Q: The target is the XisI protein from Cyanophyceae: MDRLEQYRSTLETVLNEHAQLAAQVRAEHPNAPDTPAETIAICDPKTDNYLLITTGWTSKQRIHSILAHFRIINASICIEWNGIENLIEDLIDRGIPATAFLQATAQHPPRSTALQ

The starting minibinder is: MSRAEIALKKAKIVAENLKIVMKAAGDEDAEEIKDEYLEFIYDVYIKSGGNAEGMEEIYESVYKIYEDYLEYLRRQ

Co-folded model of the target and the binder:
């Protein structure tokens, strides 16, 4: 398996495991205060975009938020956003070298959907 | 992964939602929400098979989330 396919497989596996574990917590604790919205992994190897989002409702309001967003660009993993403690360490523990990761701010790209 | 490691992961998943819920609720309710979530997070952890070693890590994670939120508010 080449390096890029390894990155894709690892991102997909780790993000889906996170979403699955979040779903288990929600199912096991249906009466939790401010029951969290649904956590969804969106992994698209065609564009190399790998996201975790939370979407739905708490007891008080609409929730729609990106928890993490990674892209593979030029054989590196760009961290567009990460709000999850230890997610990067989990990816590294699964075999992605720490040097594969780049912060999006180091590239200073414009925040525009026209650049998609 | 051990049962206690899985329990810790579950607890931290609930903790990541705390940041989102505090932001949505506003500054006046943040401490109450943090305290309620901390109790819930501990309950998730213990019921999932967590042990004494993970309790401090959970507290540190929740405290960091809360302090980061207070810092965000001070900059607004």
């Amino acid at each position: 398996m080449d390096r890029l396919e390894q990155y894709r497989s690892t991102l997909e596996t780790v993000l889906n495991e996170h979403a699955q574990l979040a779903a288990q917590v929600r199912a096991e604790h249906p009466n939790a205060p401010d029951t969290p919205a649904e956590t969804i992994a969106i992994c698209d190897p065609k564009t190399d975009n790998y996201l975790l989002i939370t979407t739905g409702w708490t007891s008080k309001q609409r929730i729609h938020s990106i928890l993490a967003h990674f892209r593979i660009i030029n054989a590196s993993i760009c961290i567009e956003w990460n709000g999850i403690e230890n997610l990067i360490e989990d990816l590294i523990d699964r075999g992605i070298p720490a040097t594969a990761f780049l912060q999006a701010t180091a590239q200073h790209p414009p925040r525009s959907t026209a650049l998609q | 992964m051990s049962r206690a490691e899985i329990a810790l992961k579950k607890a931290k998943i609930v903790a990541e939602n705390l940041k989102i819920v505090m932001k949505a609720a506003g500054d006046e309710d943040a401490e109450e929400i943090k305290d309620e979530y901390l109790e819930f997070i501990y309950d998730v952890y213990i019921k999932s098979g967590g042990n004494a070693e993970g309790m401090e890590e959970i507290y540190e994670s929740v405290y960091k989330i809360y302090e980061d939120y207070l810092e965000y508010l001070r900059r607004q």

A: All structures and binding outcomes here come from computation, and none has been measured.

Q: What does E16F+V44H do in round one?

A: Computed binding goes down. On binder helix 1, E16 hydrogen-bonds to target H18 and touches I84, whereas F16 lies against L67 and G83. On helix 2, H44 keeps valine's contact with target H29 and adds a hydrogen bond. Either replacement could be responsible, and the starting design stays.

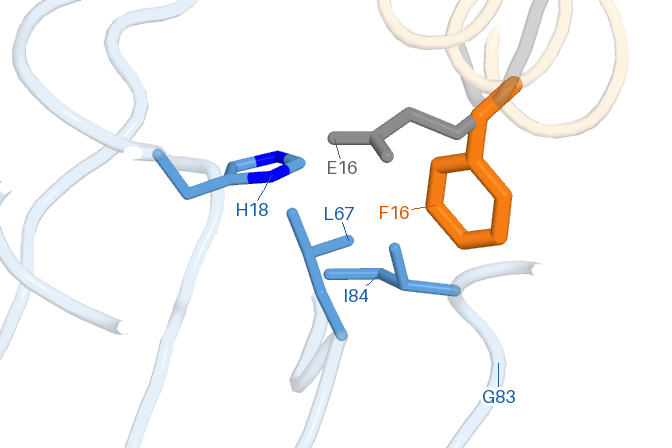
E16F near target H18, L67, G83 and I84, with the old side chain gray, the new one orange and target residues blue. The close-ups each come from a single predicted structure, whose polar contacts are dashed; the text goes by what most predictions agree on, which may be fewer bonds.

Q: And I13T+V44I?

A: This is a predicted loss, so neither is kept. Binder I13 rests against target H18, L21 and A22, but the smaller, more polar threonine reaches only L21. Since I44 still meets target H29, thinner packing at 13 is the likelier cause.

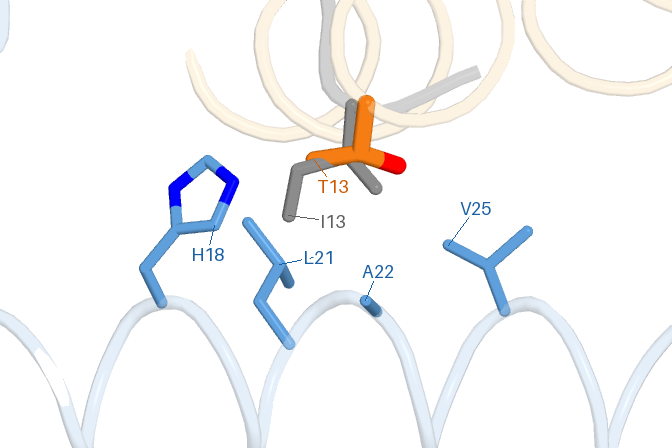
I13T with target H18, L21, A22 and V25.

Q: How does K12R+A24Y fare?

A: Computed binding holds steady, and the starting design remains. R12 gives up lysine's salt bridge to target E85 and only grazes N86. Y24, late in helix 1, keeps the contact with target Q61, adds a backbone hydrogen bond to it and reaches I63. The effects may cancel.

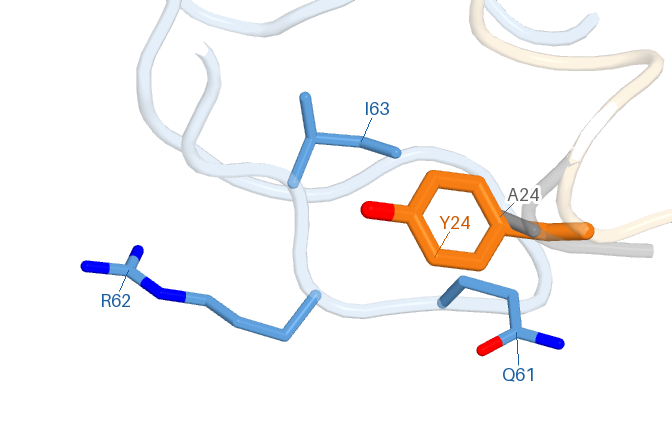
A24Y beside target Q61, R62 and I63.

Q: What about K9E+D43S?

A: Predicted binding falls, and the pair is dropped. Binder K9 lies along target L21 and forms a salt bridge with D90. Glutamate reverses the charge, losing the bridge and most of the packing, which probably matters more than S43 brushing target H29. Binder S61 also loses its hydrogen bond to target E85.

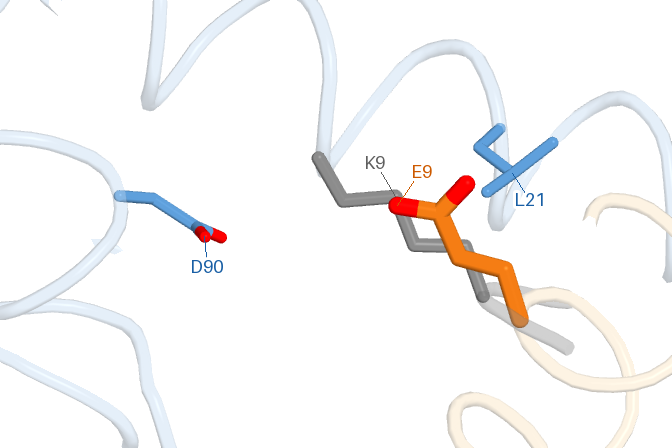
K9E with target L21 and D90.

Q: Round five is K12Q+A24L+A25G+S61Q. What happens?

A: Predicted binding is essentially unchanged, so nothing carries forward. Binder positions 12 and 61 both let go of target E85. Perhaps in compensation, Q12 hydrogen-bonds to target N86 and L24 makes a backbone hydrogen bond with target Q61, which G25, like alanine, only skims.

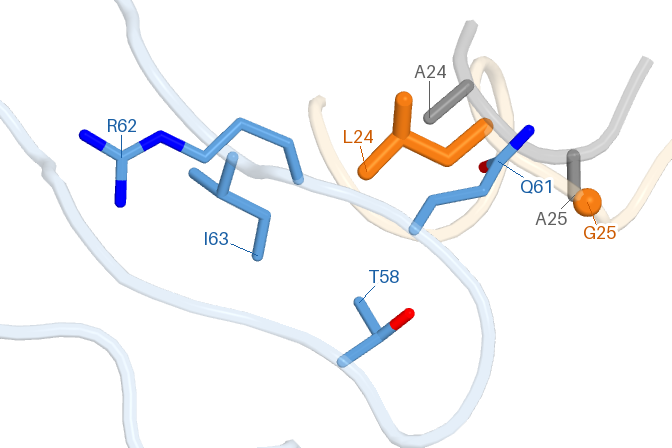
A24L and A25G near target T58, Q61, R62 and I63.

Q: What follows from I13G+N17S?

A: A large predicted loss, and the pair is discarded. No reliable bound arrangement emerges, so the new contacts are unknown. Glycine removes the side chain that meets target H18, L21 and A22, and tends to destabilize helices. That seems more costly than changing N17, which only brushes target T54.

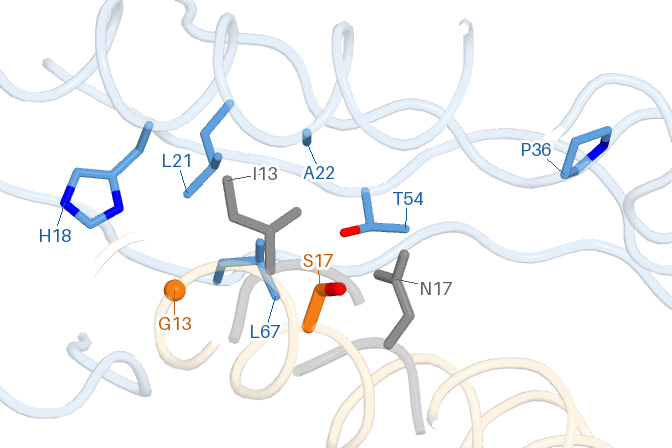
I13G and N17S with target H18, L21, A22, P36, T54 and L67.

Q: And K9Y+V21Q?

A: Computed binding drops sharply, again with no trustworthy placement, so the starting design stands. Tyrosine cannot supply lysine's charge to target D90, and glutamine puts a polar group where binder V21 grazes target Q61. Their shares of the loss are unknown.

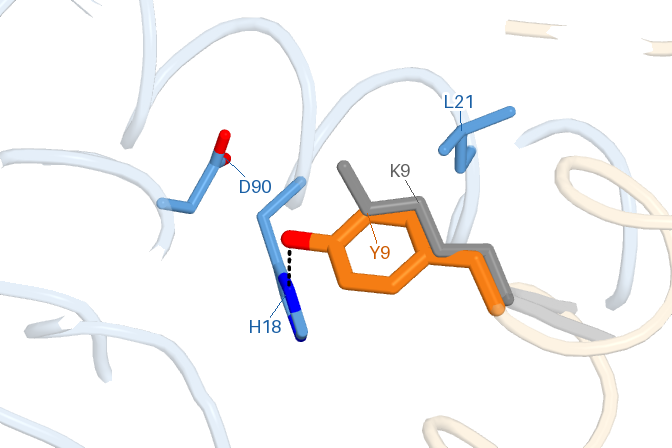
K9Y near target H18, L21 and D90.

Q: What does G26P+D43E do?

A: Computed binding goes up, making this the best design so far. Neither position holds a steady target contact before or after, so contacts do not explain it. Proline may stiffen the binder's loop, and glutamate generally suits a helix better than aspartate.

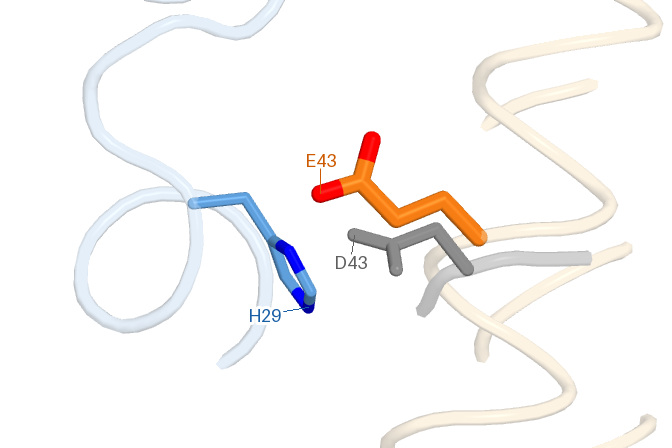
D43E near target H29.

Q: How does E16F+V21A+Y37W+V44A compare with that design?

A: It brings a large predicted loss and is set aside. F16 trades target H18 and I84 for L67, and W37 keeps P33 but loses D34. A21 has no steady contact, while A44 gives up valine's packing on target V25 and H29. The binder also shifts, obscuring each replacement's role.

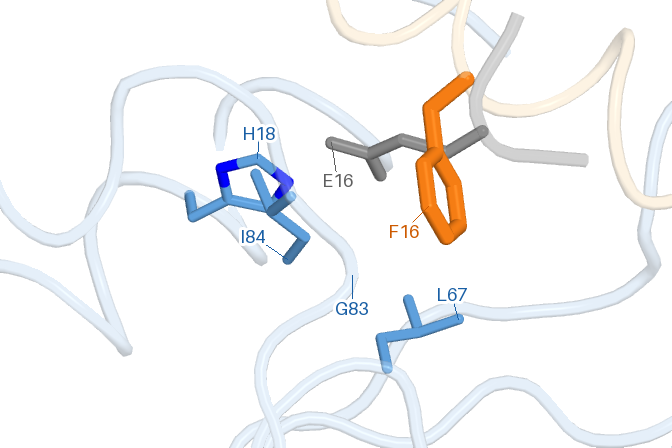
E16F with target H18, L67, G83 and I84.

Q: Round ten is N17W+I20L. What is the result?

A: A predicted gain, and both enter the best design so far. Binder N17, by now hydrogen-bonded to target D34, becomes a broad ring against A22, V25, T35 and P36. L20 keeps target T54 and I63 while exchanging S65 for L67. Covering more nonpolar surface plausibly helps, though neither replacement is tested alone.

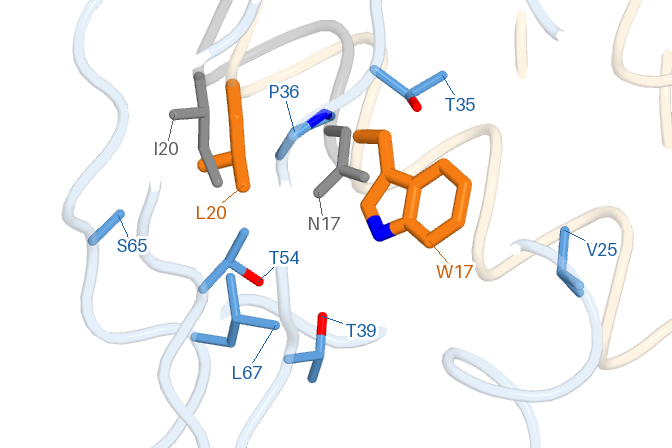
I20L and N17W with target V25, T35, P36, T39, T54, S65 and L67.

Q: What about E16K+S48D?

A: Computed binding stays about level, and neither is adopted. K16 leaves target H18 and I84 to touch L67 and hydrogen-bond to the G83 backbone. D48, on helix 2, brings a like charge near target E28. The bond to H18 therefore looks replaceable.

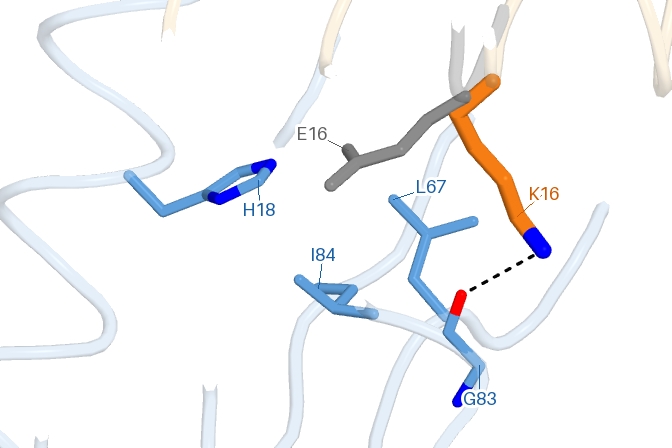
E16K near target H18, L67, G83 and I84.

Q: And W17Y+V21I?

A: Computed binding goes down steeply, so the previous design stays. Y17 keeps target P36 and hydrogen-bonds to T39, but loses A22, V25 and T35. I21 slips off target P36, and the binder's polar links to E85 and H18 disappear. The new bond apparently cannot make up for all this.

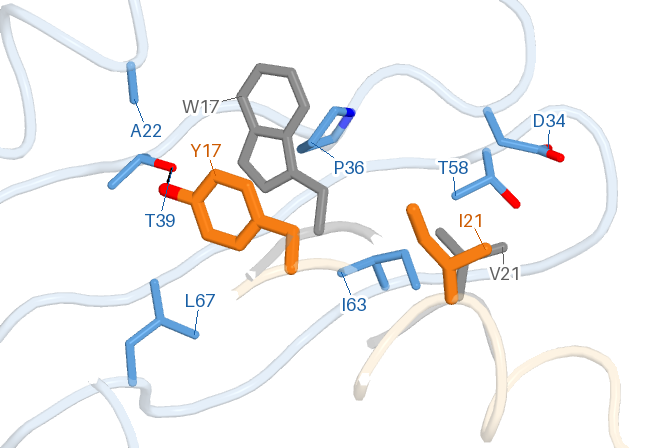
W17Y and V21I with target A22, D34, P36, T39, T58, I63 and L67.

Q: How does A24F+F40Y turn out?

A: As a predicted loss, and it is not retained. F24 adds target I63 and a backbone hydrogen bond with Q61, while binder L20 loses I63. On helix 2, Y40 meets target H29, A32 and P33 just as phenylalanine does, although binder E36 leaves P33. These contacts point to no clear cause.

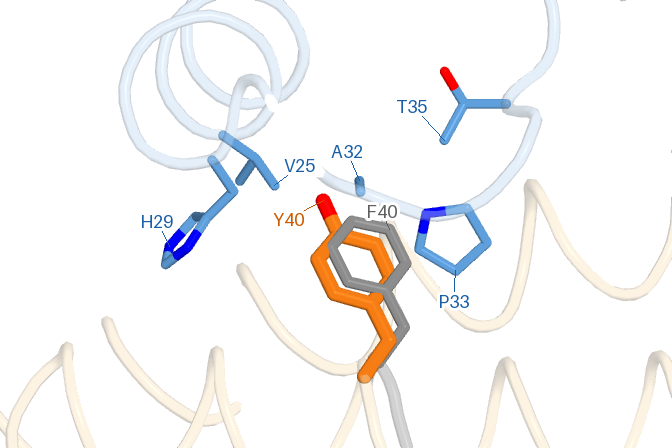
F40Y with target V25, H29, A32, P33 and T35.

Q: What happens with P26G+D29E+E36D+F40Y?

A: Predicted binding declines, and the set is dropped. G26 restores a flexible loop residue, E29 only brushes target K60, and the shorter D36 nearly loses target P33. Y40 again keeps the ring's contacts. Its hydroxyl or the looser loop could be costly, but neither is isolated.

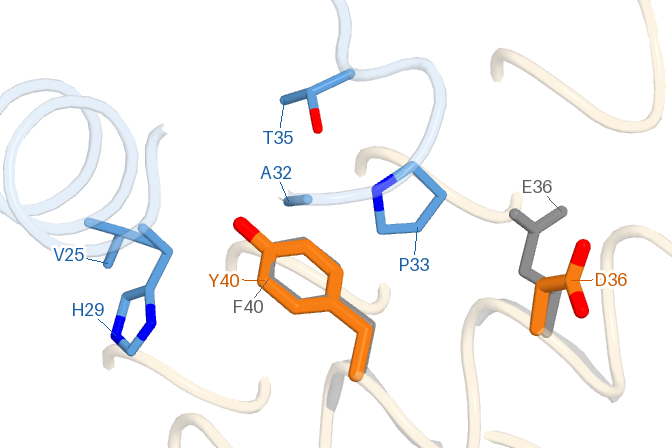
F40Y and E36D near target V25, H29, A32, P33 and T35.

Q: And E16I+V21M+E36D+E39I?

A: Computed binding rises, and all are carried into the best design so far. I16 exchanges the hydrogen bond with target H18 for packing on L67, while keeping I84. The longer M21 extends from target P36 to D34 and T58. D36 only grazes P33 and I39 has no steady contact, so added packing along helix 1 is the likely source.

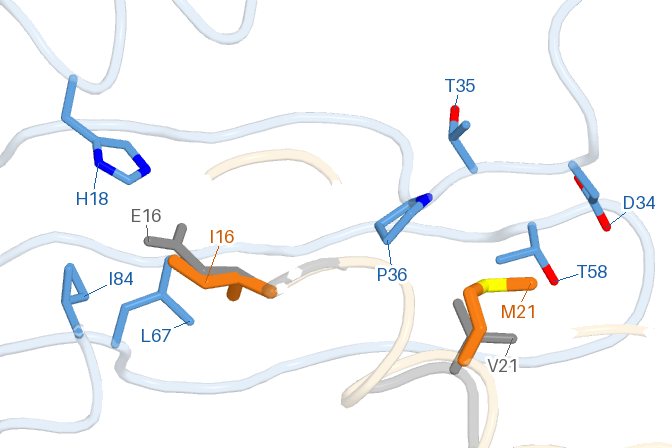
V21M and E16I with target H18, D34, T35, P36, T58, L67 and I84.

Q: What does I13M+K19S+F40R+E43Q do?

A: It gives a predicted loss and is left behind. Binder F40 now spans target V25, H29, A32, P33 and T35, whereas charged, flexible arginine only skims that loop. M13 loses target L21, and S19 and Q43 have no steady contacts. Poorer packing at 13 and 40 probably explains it.

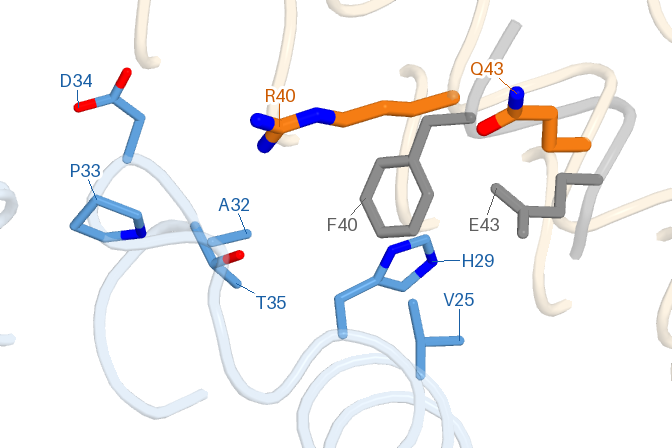
F40R and E43Q near target V25, H29, A32, P33, D34 and T35.

Q: How about A25L+V44A?

A: Computed binding goes down, so neither stays. L25, in the binder's loop, gains target Q61, but binder A24 loses it. Alanine at 44 appears too short to preserve valine's packing on target V25 and H29.

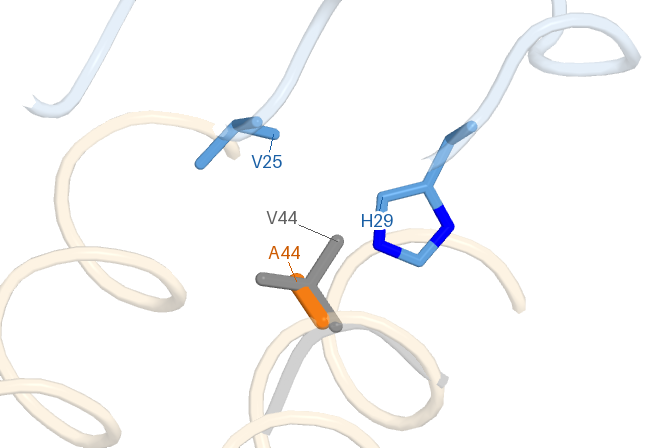
V44A with target V25 and H29.

Q: And M1E+K19R+L20R+Y37R?

A: The predicted loss is large, and the set is rejected. E1 loses target E17, and R37 leaves P33 and D34. R20 abandons target T54, I63, S65 and L67 for G83 and I84, plausibly because that patch suits a charge poorly. R19 gains a salt bridge to target E85, but the binder shifts, breaking those from its K9 and K12.

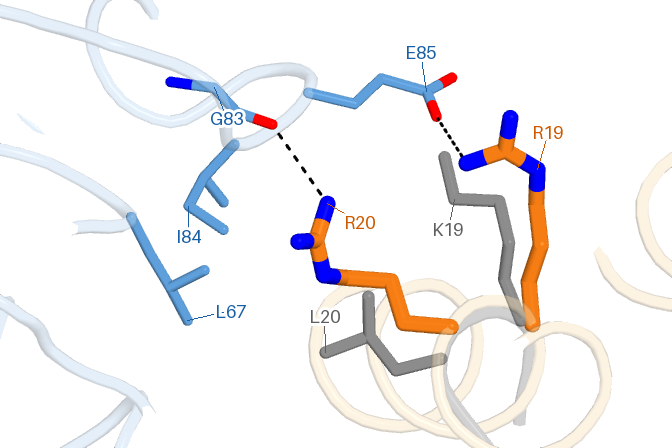
L20R and K19R near target L67, G83, I84 and E85, with the old binder laid onto the new pose.

Q: Which design is best overall?

A: The one from round fifteen, whose predicted binding is far better than the start's, with a confidently modelled interface. It carries E16I+N17W+I20L+V21M+G26P+E36D+E39I+D43E: MSRAEIALKKAKIVAIWLKLMMKAAPDEDAEEIKDDYLIFIYEVYIKSGGNAEGMEEIYESVYKIYEDYLEYLRRQ

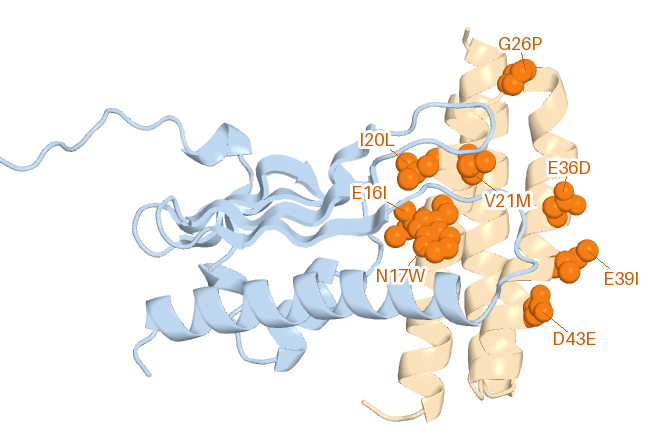
The final complex, with the target pale blue, the binder pale orange and side chains that differ from the start as orange spheres.

Q: What does this target want from a binder?

A: The predictions favor a well-filled, nonpolar face on helix 1. Binder I13 meets target H18, L21 and A22, and the large ring of W17 reaches from A22 and V25 to P36. Aliphatic I16 and L20 share target L67, while the long M21 extends to T58. On helix 2, they favor aromatic Y37 and F40 against the target loop around P33, with V44 on V25 and H29.

Around this core, binder lysines 9, 10 and 12 pair with target D90, E28 and E85, though position 12 appears more tolerant. Proline at 26 and glutamate at 43 may help indirectly.

The predictions argue against shrinking 13, 17 or 44, removing the positive charge at 9, or putting arginine at 20, 37 or 40. Because every round combines replacements, these single-position preferences remain inferences.